# Mutating a minibinder against a Bacteroidota pyrophosphokinase

The target is 2-amino-4-hydroxy-6-hydroxymethyldihydropteridine pyrophosphokinase from Bacteroidota.

Target sequence: MNQSILVIGGNLGPREQHLQQAVSLIHAEAGPVRKASALYETAAWGKVEQPAYLNQALLIDTVLEAPALLEKLLEIEHRIGRIRREKWGARVIDIDIIFYNDAIIQTPTLKVPHPQMQHRRFVLVPIVEIAPDWVHPLLGRNMVELLEQTSDTLEVRKVQ

Starting minibinder: MEEEIKEELKEAQNLLKELKEEFEKGNKGISIQDVEMAEYKGFYLYNERKELIRQGADEEDMKELFKEIDFLLSEVQKLKEMVKNQ

Predicted starting complex, target first:
Amino acid sequence: MNQSILVIGGNLGPREQHLQQAVSLIHAEAGPVRKASALYETAAWGKVEQPAYLNQALLIDTVLEAPALLEKLLEIEHRIGRIRREKWGARVIDIDIIFYNDAIIQTPTLKVPHPQMQHRRFVLVPIVEIAPDWVHPLLGRNMVELLEQTSDTLEVRKVQ
Amino acid sequence: MEEEIKEELKEAQNLLKELKEEFEKGNKGISIQDVEMAEYKGFYLYNERKELIRQGADEEDMKELFKEIDFLLSEVQKLKEMVKNQ
């Protein structure tokens, strides 16, 4: 049995319904969701005029190996309705693998831990809620320390 | 799809190049928010590549494209840190 931390998010349409659909499909098809954070809303990035994102962190157990987990999650994204509507536009759902056990994976298609996670409050804030003591296998620091050290200033607000 | 992503990557690379040049000029500088526009484009591209992966695009053909997207994100982060310390 493997443990993985995921972050899911979206900013197009009924955001909460899309996130709930993702949680349900992940639970049924990738493995049981053991913890789910609250929903967190983030402001638009920089000066980009896009709807606000909702993000949520999930801790799951899975029997899938990391490449198979990626394939399953990509399939789930597609079924919920990943649609390219316009260049640089809003997205229905994004499902990202942040951690997979203490593994370090660097293939063309899969990077674990997620290479940008330590730079993003919208990733770190919900993860701190559900797994504050989780240690980053490359950086050697837990999620609370990473959140404290990040330079990201983008506002993240719990919305529940 | 692949051609659209390559076009978008070039656009993001050009934006990052312009931001780096403005940072080096120094006087007024650039803001974190300016860099975050390039950052958004990098994350958008990172997510858009997922469809190529799902469709089973030839890994050798995509390898350089994915490496360029990863490099863009890395360079954006470096610039973000430099601007923060400005």

All structures and binding effects here are computed predictions, not experimental measurements.

## Round 1: K63G/L73A

In binder helix 3, K63 has no stable target partner and L73 rests against target Q116. Following these mutations, the target is predicted to be bound far worse than by the starting sequence, which remains the working design.

No reliable pose emerges. Alanine may be too short to cover target Q116, and glycine may loosen the helix.

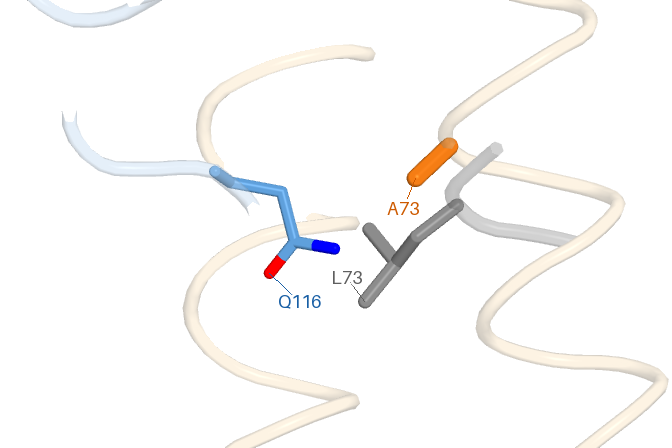
L73A beside target Q116, with the old side chain gray, the new one orange and the target blue. These views use one predicted model apiece and draw its polar contacts as dashes; the discussion ignores those that don't recur across predictions.

## Round 2: E36R/K41M/L45F/K84M

In binder helix 2, E36 hydrogen-bonds to the target's G46 backbone, while K41 and L45 lie against target W88. K84, in helix 3, touches target S151. Compared with the working design, this set is predicted to reduce affinity sharply.

It is dropped, with no dependable pose to explain why. One suspect is E36R, since arginine's side chain cannot accept hydrogen bonds as glutamate's does.

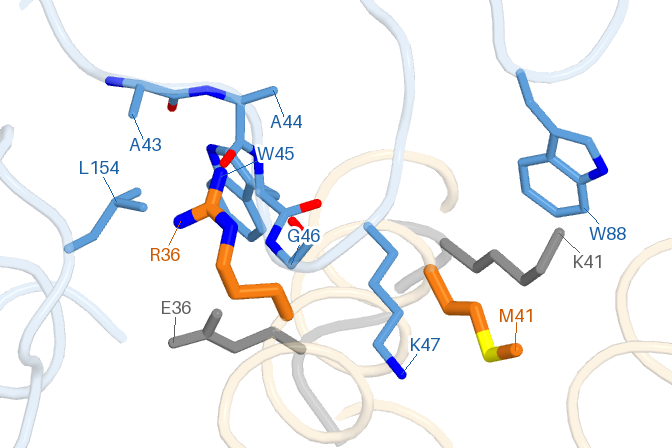
E36R and K41M overlaid on the earlier pose, near target G46, K47 and W88.

## Round 3: E39Q/Y44Q/E81M

Binder E39 touches target W45 and salt-bridges R120. Binder Y44 contacts target W88 and G89 and bonds to that loop's backbone, while binder E81 hydrogen-bonds to target S151. So here's the deal with this variant: it is predicted to bind far worse.

It cannot be placed reliably and is discarded. Losing the charge at binder position 39 or the ring at 44 could contribute.

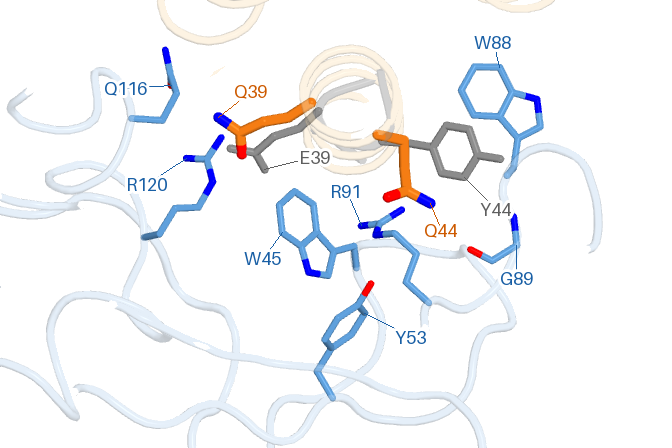
Y44Q and E39Q overlaid on the earlier pose, with target W45, W88, G89 and R120.

## Round 4: M37V/K41M/F43D/R54Y

Along binder helix 2, M37 touches target K47 and V48, K41 meets target W88, F43 sits against target W45, Q116 and R120, and R54 lies on target L74 and H78. Benchmarked against the working design, the variant ranks higher for predicted binding and replaces it.

Binder D43 now salt-bridges target R91 and R120, although binder E39 and Q77 lose their links to R120. Y54 adds contact with target E75, and V37 and M41 keep the old partners. An acid between arginines is a plausible source of the gain, but no mutation is tested alone.

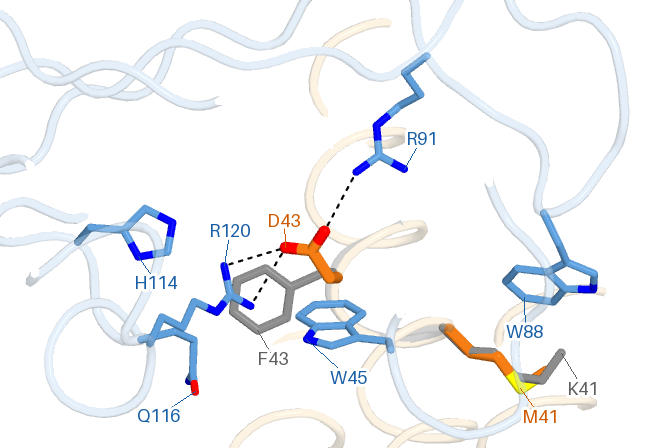
F43D and K41M with target W45, W88, R91 and R120.

## Round 5: Y40P/Y46L

Binder Y40 nestles among target W45, V48, Q50 and W88 and bonds to the W88 and G89 backbone. Binder Y46 covers target H114 and P115. The variant's predicted affinity sinks far below that of the working design, which stays.

P40 retains only target W45, and L46 just grazes target H114 and R120. Besides the lost packing, proline probably strains helix 2.

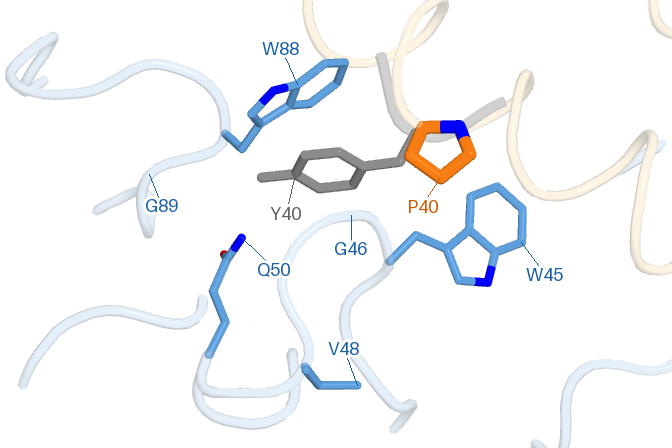
Y40P with target W45, V48, Q50 and W88.

## Round 6: E8W/V37W/K50M/E59N

Binder K50 salt-bridges target E77 and D96, bonds to the I95 backbone and touches L74. Elsewhere on the binder, E8 contacts target K87 and W88, V37 target K47 and V48, and E59 target P108 and T109. Following these mutations, the target is expected to be bound far worse than by the working design, so none is kept.

Both tryptophans find contacts, but N59 disengages and M50 touches only target L70 and L74. Removing a positive charge from an acidic site is a likely cost.

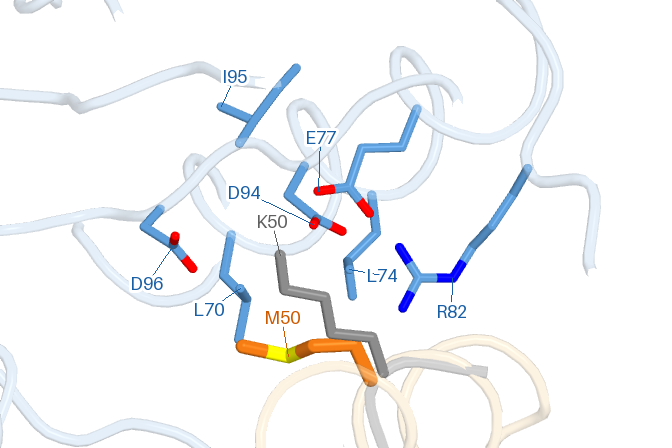
K50M with target L70, L74, E77 and D96.

## Round 7: Y40R/K50H/E51I/L73I

Binder Y40 spans target W45 and W88, and K50 pairs with target E77 and D96. Binder E51 engages target H78 and R82, and L73 meets target Q116. Compared with the working design, this set is predicted to roughly preserve affinity, and it is not adopted.

H50 hydrogen-bonds to target E77 and R82, perhaps partly replacing lysine, and I73 still reaches target Q116. However, R40 keeps only target W45 and I51 makes scant contact, so the contacts don't fully explain the tie.

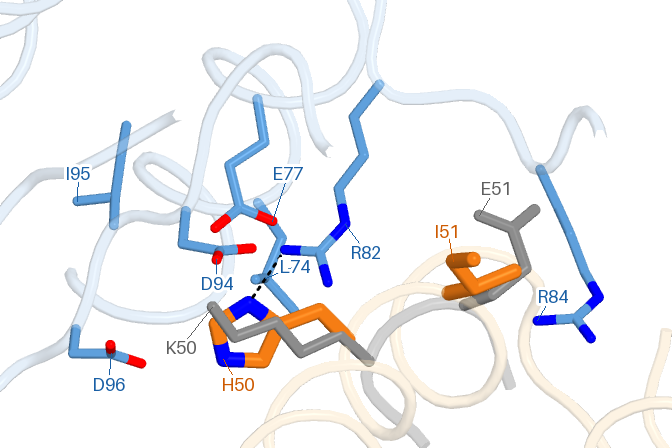
K50H and E51I with target L74, E77, R82 and R84.

## Round 8: E8P/E11W/E36L

E8 and E11, in binder helix 1, both touch target W88, while binder E36 bonds to the target's G46 backbone. Here's the deal with this one: modelled binding is far worse, and the working design stands.

P8 and W11 still meet target W88, but L36 only brushes target W45 and G46. The lost hydrogen bond or a proline-distorted helix could be responsible.

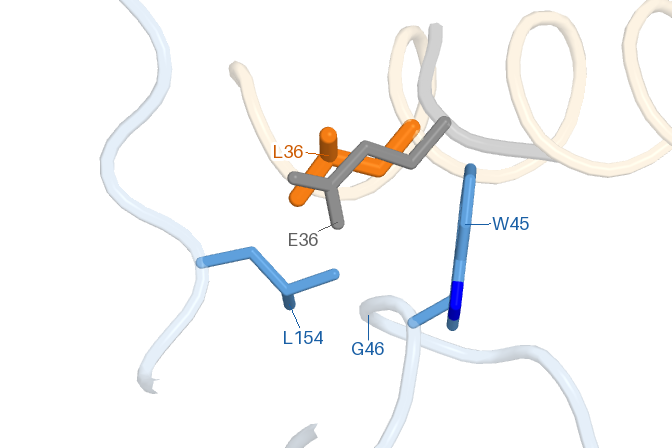
E36L with target W45, G46 and L154.

## Round 9: Q33E/D43E/Y54R/Q77R

On the binder, Q33 touches target G46 and K47, D43 bridges target R91 and R120, Y54 covers target L74, E75 and H78, and Q77 meets target H119. Benchmarked against the working design, the variant ranks far lower for predicted binding and is dropped.

Without a trustworthy pose, the cause is unclear. Binder R77 might repel target R120, or the longer acid at binder position 43 might fit poorly.

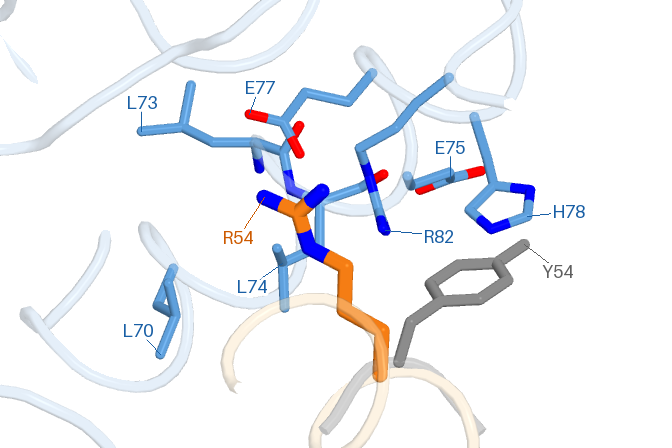
Y54R overlaid on the earlier pose, with target L74, E75 and H78.

## Round 10: Y40M/F66T

Binder Y40 lies between the target's W45 and W88 loops, while F66, in helix 3, hardly reaches target P108 and T109. This variant's computed affinity probably rises above the working design's, so both mutations carry forward.

T66 contacts target P108 and hydrogen-bonds to its backbone, and binder E48 gains a salt bridge to target R91. M40 keeps target W45 and V48 but gives up tyrosine's hydrogen bonds. The smaller threonine may let helix 3 settle closer, though either mutation could drive the gain.

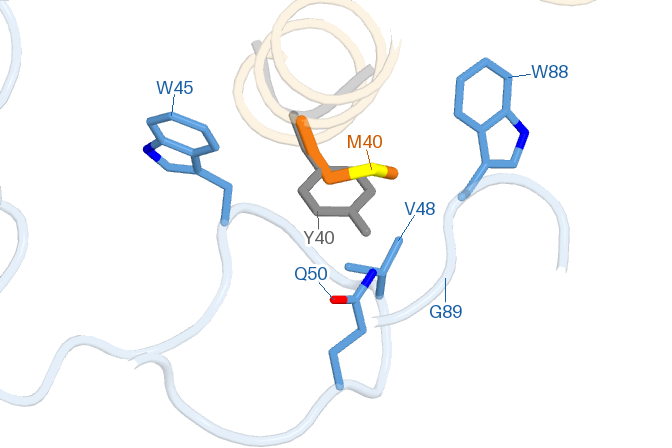
Y40M with target W45, V48, Q50 and W88.

## Round 11: E4W/M41I

Binder E4 currently has no lasting target contact, and M41 leans on target W88. Following this pair, the target is predicted to be bound far worse than by the working design, which is retained.

W4 reaches target K87 and I41 still touches target W88, but binder E11 loses W88 and binder Y44 loses its bond to the target's E86 backbone. Added bulk or branching may disturb the fit around this loop.

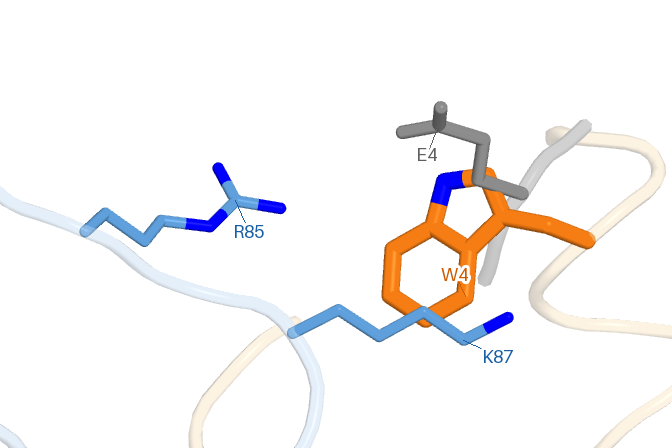
E4W with target R85 and K87.

## Round 12: R49Q/D70G/K80E

Binder D70 salt-bridges target K111. Binder R49 only skims target P108 and T109, as K80 does target D152. Compared with the working design, the set is predicted to reduce affinity greatly and is set aside.

No convincing pose results. Glycine may destabilize helix 3, and binder E80 may repel target D152.

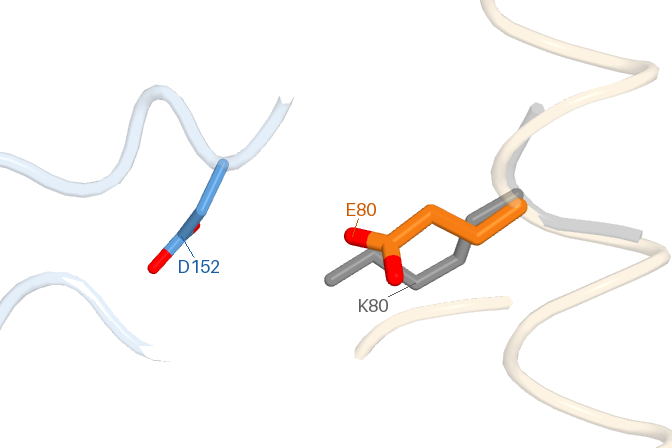
K80E overlaid on the earlier pose, beside target D152.

## Round 13: E39D/E48K/K50I

Binder E39 touches target W45, E48 pairs with target R82 and R91, and K50 with target E77 and D96. So here's the deal: predicted binding is far worse, and nothing carries forward.

The binder shifts. D39 salt-bridges target R120, but K48 has no stable partner and I50 rests on target T109. Broken charge matching at binder positions 48 and 50 is the likeliest reason.

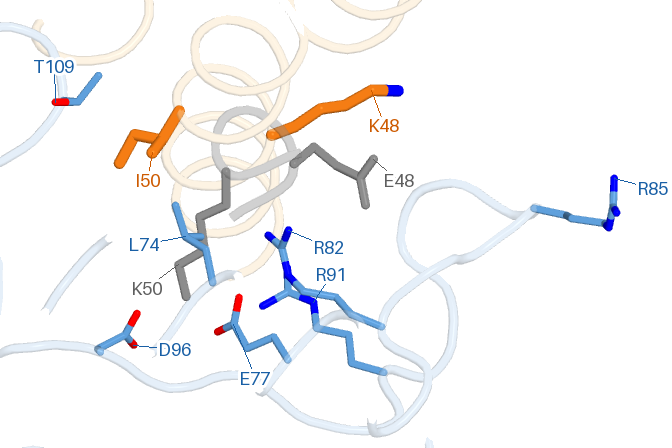
K50I and E48K with target E77, R82, R91, D96 and T109.

## Round 14: N47Q/D70I/S74D

Binder N47 contacts target R91 and D94, D70 pairs with target K111, and binder S74 has no regular partner. Benchmarked against the working design, the variant ranks higher for predicted binding and takes over.

Q47 hydrogen-bonds to target D96, I70 lies against target K111 and P115, and D74 hydrogen-bonds to target Q116. Together, the new bonds and nonpolar packing seem to outweigh the lost salt bridge.

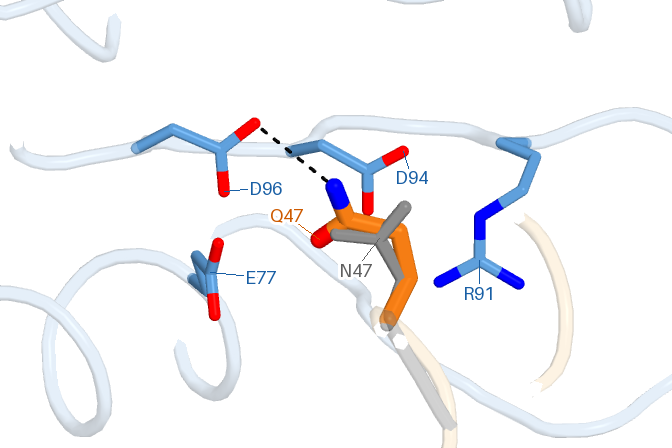
N47Q with target E77, R91, D94 and D96.

## Round 15: E36N/E39K/M40Y

All three binder residues touch target W45, with E39 hydrogen-bonding to it. E36 also bonds to the target's G46 backbone, and M40 reaches target W88. The variant's modelled affinity probably sinks below the working design's, so it is not kept.

Y40 recovers most of its earlier contacts, but N36 disengages and K39 sits beside positively charged target R120. Those costs may exceed anything tyrosine offers.

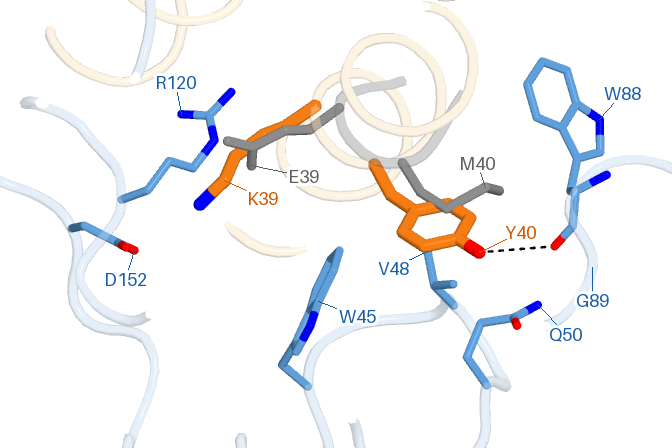
M40Y and E39K with target W45, V48, W88 and R120.

## The resulting design and what the target wants

The best design comes from round 14, carries M37V/Y40M/K41M/F43D/N47Q/R54Y/F66T/D70I/S74D, and is predicted to bind far better than the start.

Final sequence: MEEEIKEELKEAQNLLKELKEEFEKGNKGISIQDVEVAEMMGDYLYQERKELIYQGADEEDMKELTKEIIFLLDEVQKLKEMVKNQ

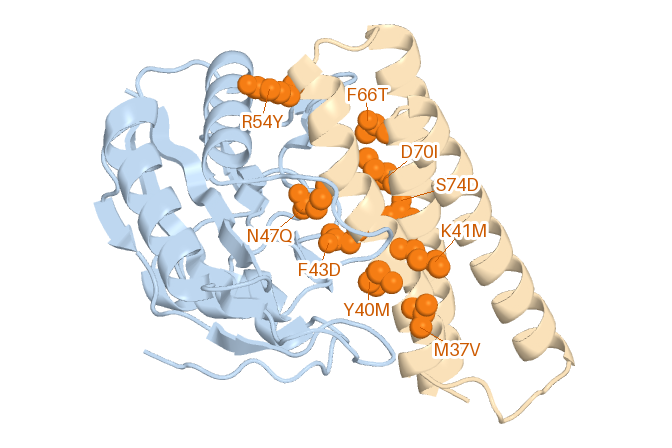
The final complex, with the target pale blue, the binder pale orange and side chains changed from the start as orange spheres.

Because mutations come in groups, preferences at single positions are inferences. The predictions favor matched charges along binder helix 2: acids at 43 and 48 facing the target's arginines, and lysine at 50 facing target E77 and D96, with histidine tolerated in one combination. They also favor glutamates at binder 36 and 39 by target W45 and G46, and glutamine at binder 47 reaching target D96.

For packing, they favor binder M40, M41 and Y44 around target W45 and W88, binder Y46 on target H114 and P115, and binder Y54 on target L74 and H78. Helix 3 does best with hydrogen-bonding side chains at 66 and 74 and aliphatic ones at 70 and 73.

The combinations to avoid, by these predictions, put proline or glycine in the binder's helices, make position 50 nonpolar, remove the acid at 36, or bring positive charges up to the target's arginines.